The target is a MarR family winged helix-turn-helix transcriptional regulator from Pseudomonas: MAEAVVGHNLTTVEFRMLYVLANGVAVTPTQCSRSLNITMSTVSNIIGRLEDKGCIIRRRDQPDRRKITLEPSDLGLEIFELVQNKLCRLWERGLTDLGPRL

The starting binder is this miniprotein: QNSSSAFAELIILSAGALINILVEYGISKKEAEKVGDAMVKFIEKLPKSEKASLSIDEVMKLVEKVAGNSPKAKLILEIVRKGLKSVKKEAQ

Predicted structure:
């Protein structure tokens, strides 16, 4: 569904990185490494893939030029919301007797 | 190997979805986040073999511990248990 609109497939770990960035759990590569329990080398690779897909933005406008911060792009937030909505519908399938119909 | 941990990974991926659903059912955002965050932390710390054999009952024991004193504990437990059945079916 969203693939044709946004043109991207994300791996599990790419979505997890996008999640921690979108929710403000992480803003630096080191924080991503810690939050996701993956190496800095793996974080660097995932950041590159998400950038290539247009899903995140690097920022270097800090006084310390060695410090990189990350945030979702507009496209990254759109993809995050589409996947999050699918996950919500998955959970709601178990709740048909309790909640709104899907 | 990766498919053997599919249930555990799907729970981690969908913790944000669970939080949203709990809020829609009237659980405070703070309490919903407590439940979702505890689930993720619990599962992430499990060895790979335990992730591969993770059961709904193991997750529910954690959720009971985290939410047992909540004013809406019964509702939280019902939502999580029923939703986990759907998540496990999808992961198979």
């Amino acid at each position: 569904m969203a693939e044709a609109v946004v043109g991207h497939n994300l791996t599990t770990v790419e979505f997890r990185m996008l999640y921690v960035l979108a929710n403000g759990v992480a803003v630096t590569p080191t924080q991503c490494s810690r939050s996701l329990n993956i190496t800095m080398s793996t974080v660097s690779n995932i950041i590159g893939r998400l950038e290539d897909k247009g899903c995140i933005i690097r920022r270097r406008d800090q006084p310390d030029r060695r410090k990189i911060t990350l945030e979702p792009s507009d496209l990254g937030l759109e993809i995050f919301e589409l996947v999050q909505n699918k996950l919500c519908r998955l959970w709601e399938r178990g709740l048909t007797d309790l909640g709104p119909r899907l | 190997q990766n498919s053997s941990s599919a249930f555990a990974e799907l729970i981690i991926l969908s913790a944000g979805a669970l939080i949203n659903i709990l809020v829609e059912y009237g659980i405070s955002k703070k309490e919903a986040e407590k439940v979702g965050d505890a689930m993720v932390k619990f599962i992430e710390k499990l060895p790979k073999s335990e992730k591969a054999s993770l059961s709904i009952d193991e997750v529910m024991k954690l959720v009971e511990k985290v939410a047992g004193n909540s004013p809406k504990a019964k509702l939280i437990l019902e939502i999580v248990r029923k939703g986990l059945k759907s998540v496990k079916k999808e992961a198979q």

The site is largely hydrophobic and centers on the target's Leu87, Cys88, Leu90 and Trp91, with Thr12, Phe15 and Arg16 on one flank and Leu95 and Leu98 on the other. The binder covers it mainly with its first and fifth helices. All structures and binding changes described here are computed predictions, not measurements.

## Variant 1: V80Q

With V80Q, the binder is predicted to grip the target far more weakly. Val80, in the binder's fifth helix, only grazes the target's Trp91, yet the glutamine variant cannot be placed reliably. So little contact hardly explains the loss; perhaps a polar group here disturbs the binder's own packing.

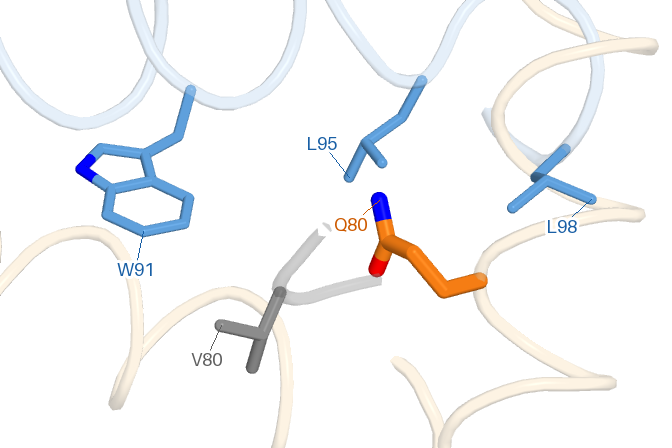
V80Q laid onto the earlier design's pose near Trp91, Leu95 and Leu98, with the old side chain gray, the new one orange and target residues blue. Throughout, dashed lines are the polar contacts of just the one model drawn; the text goes by what most predictions agree on, which may be fewer bonds.

## Variant 2: S14W+V87M

Taken together, S14W+V87M appear to disfavor binding strongly in the model. Ser14, in the binder's first helix, lies against the target's Leu87 and Trp91 and hydrogen-bonds to the latter, while Val87 in the fifth helix covers target Leu90 and Trp91. The variant has no dependable binding mode. Tryptophan in a serine's space is a plausible cause, but the replacements cannot be separated.

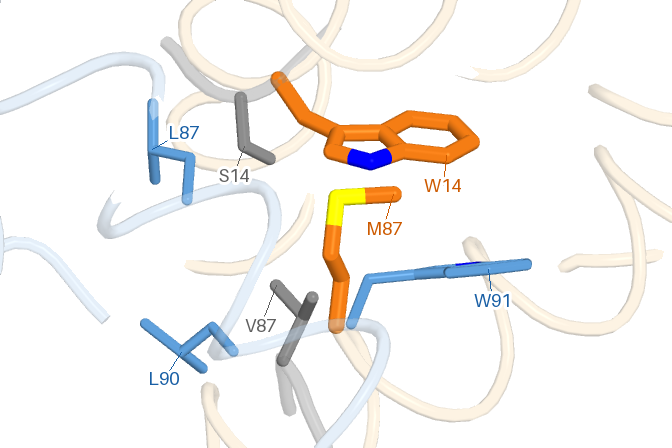
S14W+V87M beside the target's Leu87, Leu90 and Trp91.

## Variant 3: I21V

Adding I21V is expected to make binding tighter. The binder's Ile21, in the first helix, touches target Cys88, Trp91 and Glu92; valine, one carbon smaller, gives up Trp91. Meanwhile binder Ser14 gains a backbone hydrogen bond with Trp91, Ser86 meets target Leu90, and Lys82 shifts from target Leu98 to Leu95. The smaller side chain may let both helices seat better. This becomes the running best.

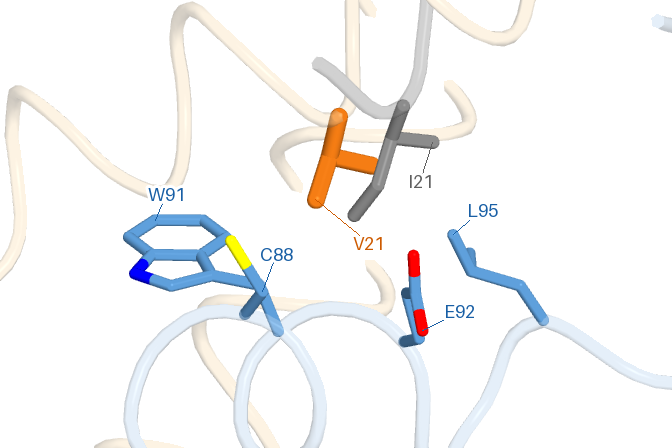
I21V among the target's Cys88, Trp91, Glu92 and Leu95.

## Variant 4: G16A

With G16A, the predicted grip weakens. The backbone of Gly16, in the binder's first helix, hydrogen-bonds to the target's Gln84. Alanine loses that bond and touches target Tyr19 instead, while binder Lys82 reaches target Gly94. Even a methyl group may hinder the helix's close approach here.

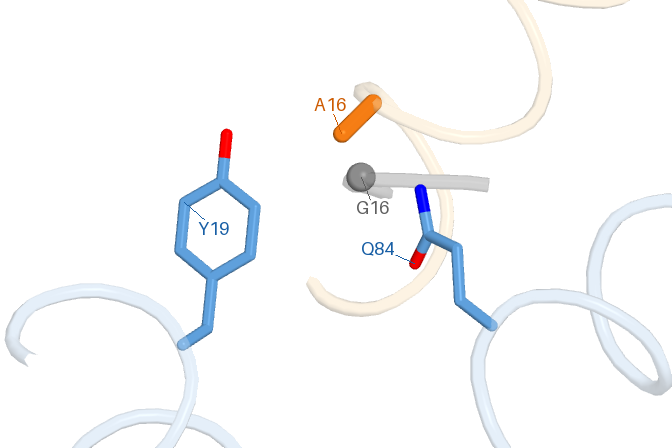
G16A beside the target's Tyr19 and Gln84.

## Variant 5: N20L

Taken on its own, N20L appears binding-neutral in the model. Asn20, in the binder's first helix, just brushes the target's Gln84 and Cys88, and leucine rests firmly against both. The added hydrophobic contact brings no clear benefit, so it is not kept.

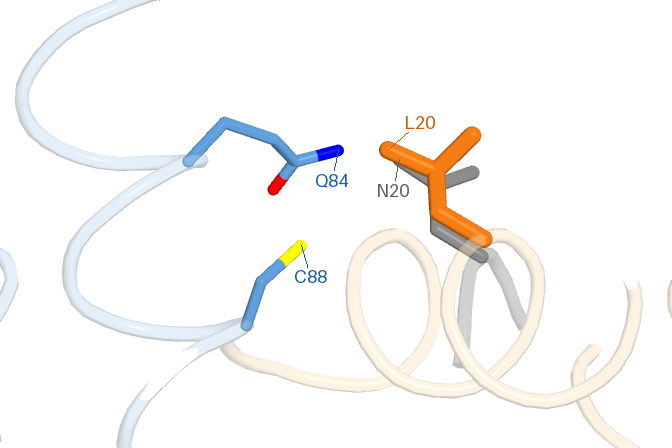
N20L next to the target's Gln84 and Cys88.

## Variant 6: E90I

Adding E90I should leave predicted binding much the same. Glu90, near the end of the binder's fifth helix, leans on target Leu90 and forms a salt bridge with target Arg93. Isoleucine retains only the leucine contact, which suggests that this ion pair is dispensable. Glutamate stays.

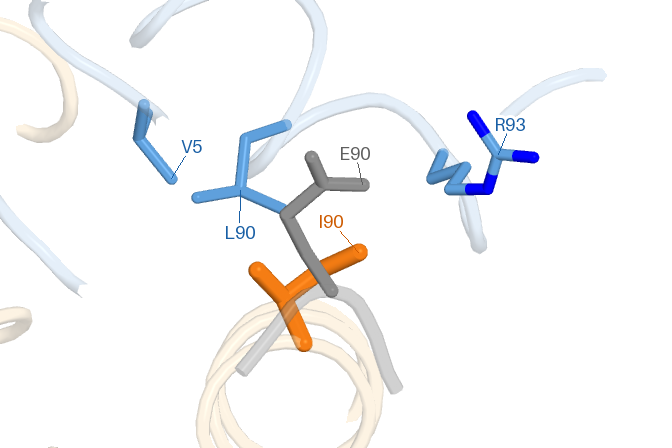
E90I near the target's Val5, Leu90 and Arg93.

## Variant 7: E44K

With E44K, the binder is predicted to hold the target less well. Glu44, in the binder's second helix, pairs with target Arg16 in the starting design, though in the running best it only skims target Leu36 and Asn37. Lysine hydrogen-bonds to the Leu36 backbone but brings a positive charge close to Arg16, and that repulsion probably outweighs the new bond.

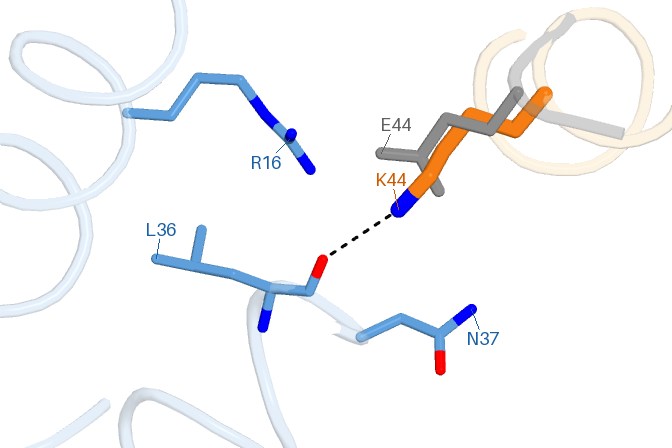
E44K near the target's Arg16, Leu36 and Asn37.

## Variant 8: G16Y

By itself, G16Y appears to disfavor binding in the prediction. Tyrosine preserves the backbone hydrogen bond that binder Gly16 makes to target Gln84, and adds contact with target Arg16 and Tyr19. Losing that bond therefore cannot account for both this result and the alanine one. More likely, there is little room for a side chain.

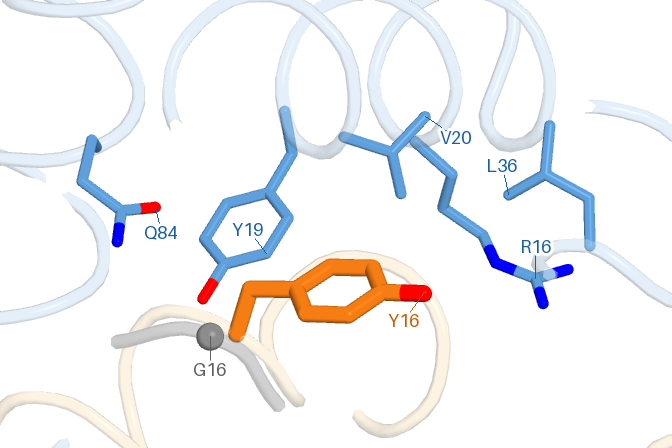
G16Y among the target's Arg16, Tyr19, Val20, Leu36 and Gln84.

## Variant 9: E9I+A17H

Adding E9I+A17H is expected to make binding much weaker. Both lie in the binder's first helix. Glu9 hardly reaches target Thr12, whereas isoleucine contacts it and Ala2. Ala17 nestles against target Leu87 and Cys88; histidine meets Cys88 and Trp91 instead.

Binder Leu10 loses target Leu90, and Ser14 loses Leu87 and its backbone bond with Trp91, despite new peripheral contacts elsewhere. Histidine may be levering the helix away, though neither replacement is tested alone.

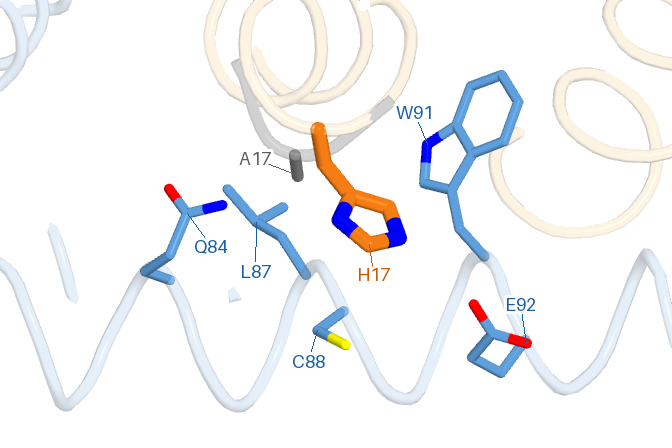
A17H among the target's Gln84, Leu87, Cys88, Trp91 and Glu92.

## Variant 10: L13N+L18Y

With L13N+L18Y, the modelled grip is far poorer. Leu13, in the binder's first helix, spans target Val5, Thr12, Phe15 and Leu87; asparagine keeps only Thr12, to which it hydrogen-bonds. Tyrosine at binder position 18 touches target Trp91, as leucine does.

Binder Leu10 also parts from target Leu90, Val21 from Cys88, and Ser14 from its backbone bond with Trp91. An amide in a greasy patch, a larger ring beside Trp91, or both could be responsible.

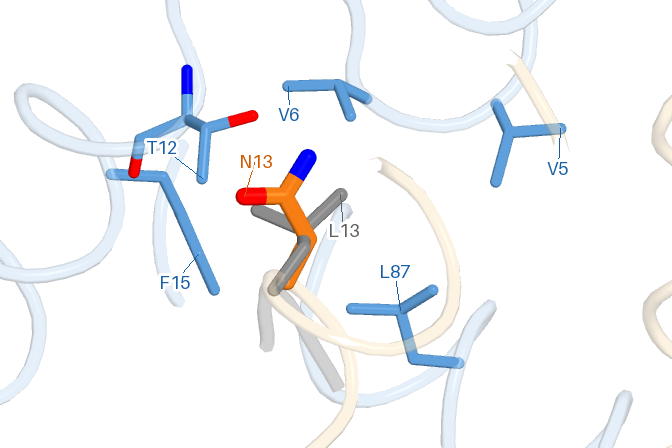
L13N beside the target's Val5, Val6, Thr12, Phe15 and Leu87.

## Variant 11: V21K

Taken alone, V21K appears to disfavor binding heavily in the model. The binder's Val21 fits against target Cys88 and Glu92. Lysine forms a salt bridge with Glu92 and reaches target Leu95, but leaves Cys88, and binder Ser14 again loses its backbone bond with Trp91. A compact fit seems to matter more here than complementary charge.

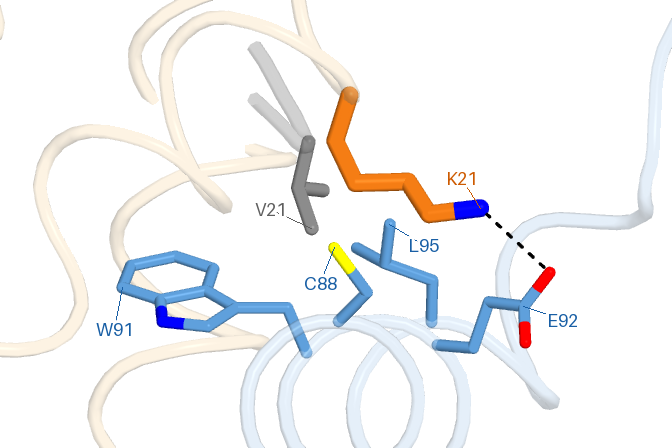
V21K among the target's Cys88, Trp91, Glu92 and Leu95.

## Variant 12: N20P+E24G

Adding N20P+E24G should make predicted binding tighter. In the binder's first helix, proline touches target Gln84 and Cys88 as lightly as Asn20 does. Glycine removes the charge that Glu24 holds near target Glu92, and lies loosely by target Arg101 and Leu102.

Binder Leu13 gains target Ala2, Met39 reaches Trp91, and Ser86 trades its Leu90 contact for a hydrogen bond to Arg93. Relief of repulsion is a reasonable explanation, but proline may also reshape the helix, so the credit belongs to the pair. Both join the running best.

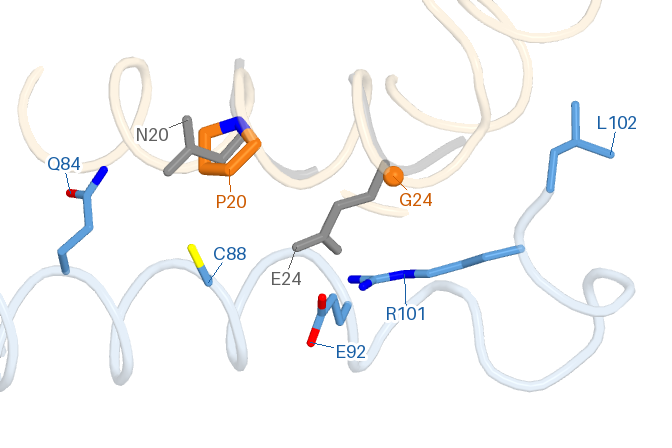
N20P+E24G near the target's Gln84, Cys88, Glu92, Arg101 and Leu102.

## Variant 13: K89E

With K89E, the binder is predicted to grip about equally well. Lys89, in the binder's fifth helix, has no persistent partner, and glutamate only grazes target Arg93. The charge suits arginine but is probably too peripheral to matter, and it is not adopted.

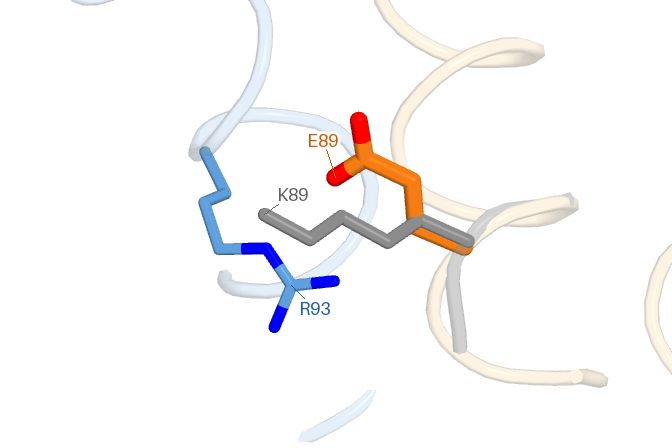
K89E near the target's Arg93.

## Variant 14: V87L

On its own, V87L appears neutral for computed binding. Leucine covers target Leu90 and Trp91 just as binder Val87 does. Elsewhere, binder Lys82 gains target Gly94 while Leu10 loses Leu90. There seems to be room for another carbon but no reward for it, and valine remains.

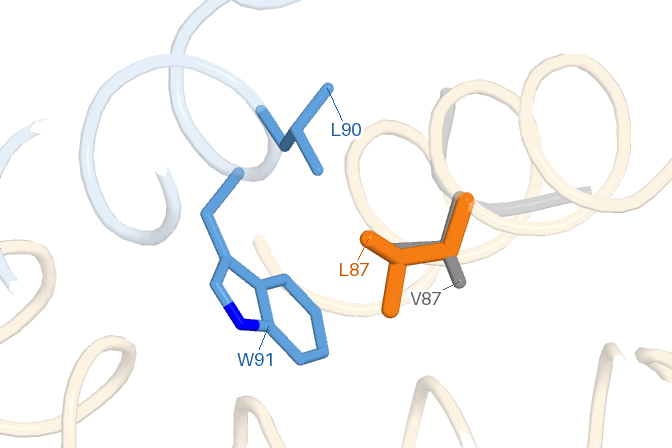
V87L against the target's Leu90 and Trp91.

## Variant 15: V21Y

Adding V21Y is expected to weaken binding greatly. Like lysine, tyrosine abandons binder Val21's contact with target Cys88 and lies along Glu92 and Leu95. Binder Tyr25 gains target Leu102, but Leu13 loses Ala2, Met39 loses Trp91, and Gly16 loses its bond to Gln84. Every larger residue tried here fares worse than valine, which points to limited space.

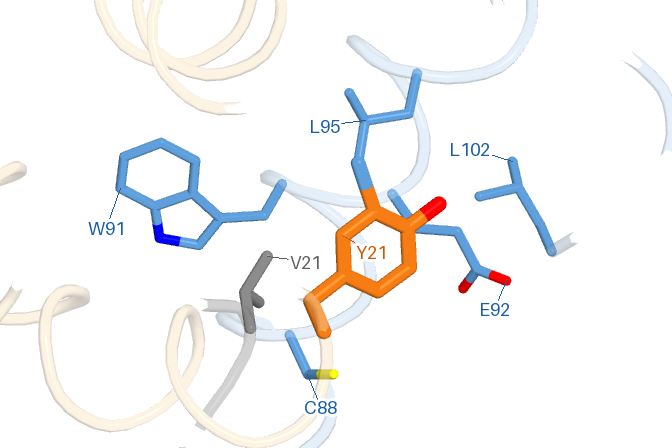
V21Y among the target's Cys88, Trp91, Glu92, Leu95 and Leu102.

## Variant 16: L84T

With L84T, the predicted grip is essentially unchanged. Leu84, in the binder's fifth helix, rests on target Trp91, which the shorter threonine scarcely reaches. Other binder residues around the ring may make this contact redundant. The running best keeps leucine.

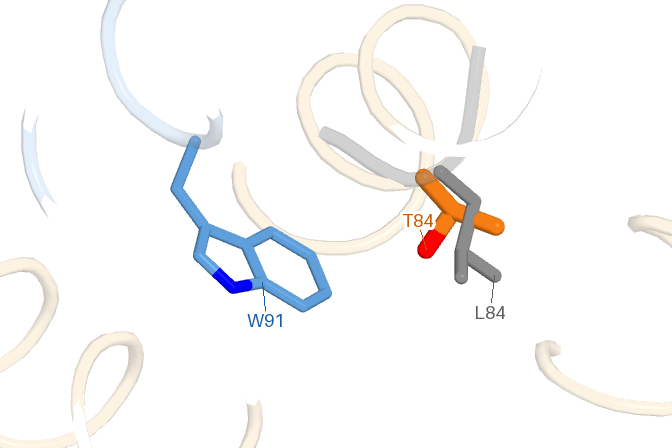
L84T beside the target's Trp91.

## Variant 17: V87I

Taken by itself, V87I appears binding-neutral in the prediction. Isoleucine maintains binder Val87's contacts with target Leu90 and Trp91. As with leucine, a similar aliphatic side chain seems to do the same job, and valine is retained.

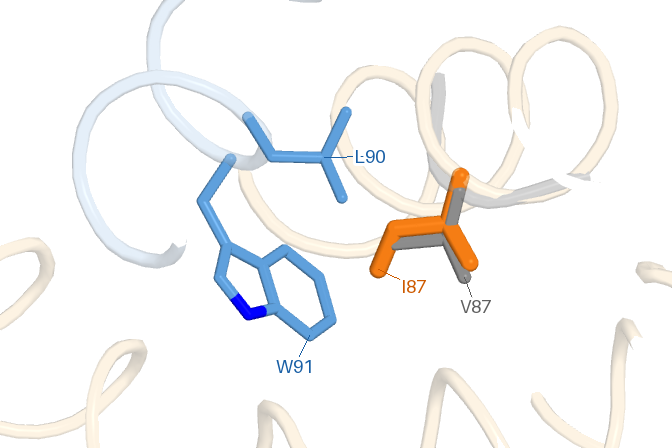
V87I against the target's Leu90 and Trp91.

## Variant 18: G83L

Adding G83L should make predicted binding far weaker. Gly83, in the binder's fifth helix, lightly touches target Trp91 and Leu95, and with leucine there the model finds no convincing arrangement of the complex. Glycine probably lets the helix pass close to the target, where a branched side chain would collide.

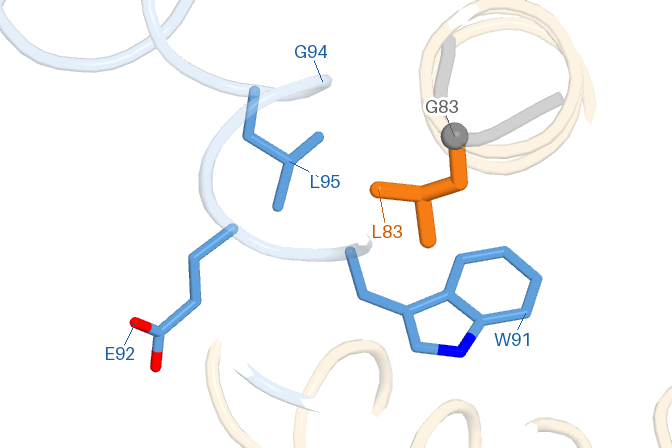
G83L near the target's Trp91, Glu92, Gly94 and Leu95.

## Variant 19: L13V

With L13V, the binder is predicted to grip better. Binder Leu13 now touches target Ala2, Val6, Thr12, Phe15 and Leu87; valine keeps Val6, Thr12 and Phe15. Binder Lys82 also loses a salt bridge with target Asp97. These losses do not explain the gain, though a compact hydrophobe may simply fit more comfortably. The replacement is carried forward.

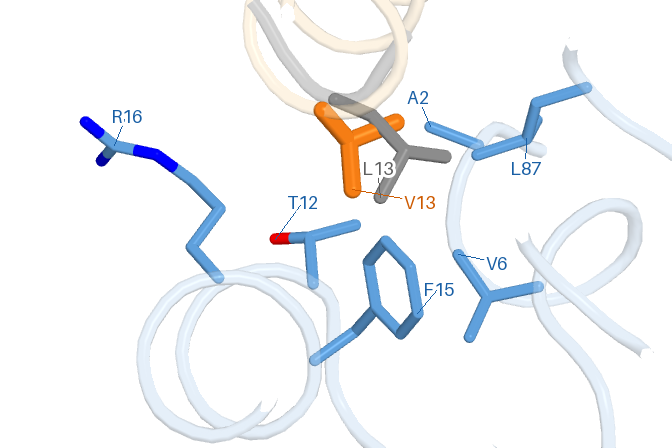
L13V among the target's Ala2, Val6, Thr12, Phe15, Arg16 and Leu87.

## The final design

The best design overall carries L13V+N20P+I21V+E24G, and is predicted to bind far better than the start, with a confidently modelled interface.

Its sequence is: QNSSSAFAELIIVSAGALIPVLVGYGISKKEAEKVGDAMVKFIEKLPKSEKASLSIDEVMKLVEKVAGNSPKAKLILEIVRKGLKSVKKEAQ

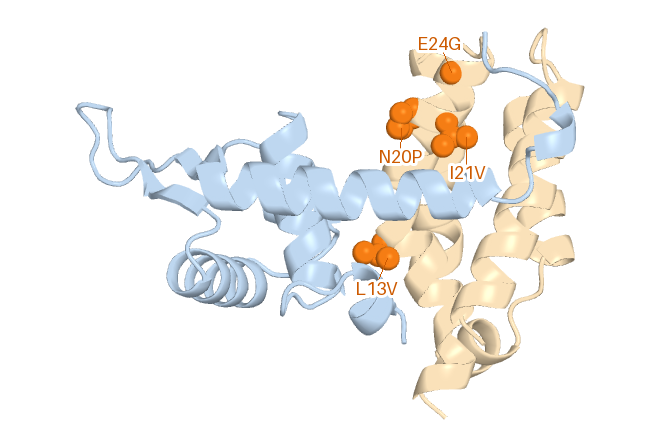
The whole final complex, with the target pale blue, the binder pale orange and the side chains that differ from the start as orange spheres.

## What the target wants

The predictions favor a close, mostly hydrophobic fit around the target's Trp91. In the final design, binder Ser14 hydrogen-bonds to it, while Leu18, Met39, Leu84 and Val87 surround the ring. Binder Ala17 covers target Leu87 and Cys88, and Tyr25, Ile79 and Lys82 meet target Leu95.

The binder's contact face does best with small residues: valine at 13 and 21, and glycine at 16 and 83. Serine at 14 and alanine at 17 are prudent to keep, although they were changed only in pairs. Position 87 accepts valine, leucine or isoleucine, and position 80 prefers valine to glutamine. Pro20 and Gly24 are favored together, with the Gly24 backbone ultimately hydrogen-bonding to that of target Leu102.

Charge matters selectively. The predictions favor glutamate over lysine at binder position 44, which pairs with target Arg16 in the final design, and hint that an acid near target Glu92 is unhelpful. Binder positions 84, 89 and 90 tolerate the changes tried. Above all, avoid adding bulk where the helices approach the target closely: a new contact or salt bridge there tends to come with weaker predicted binding.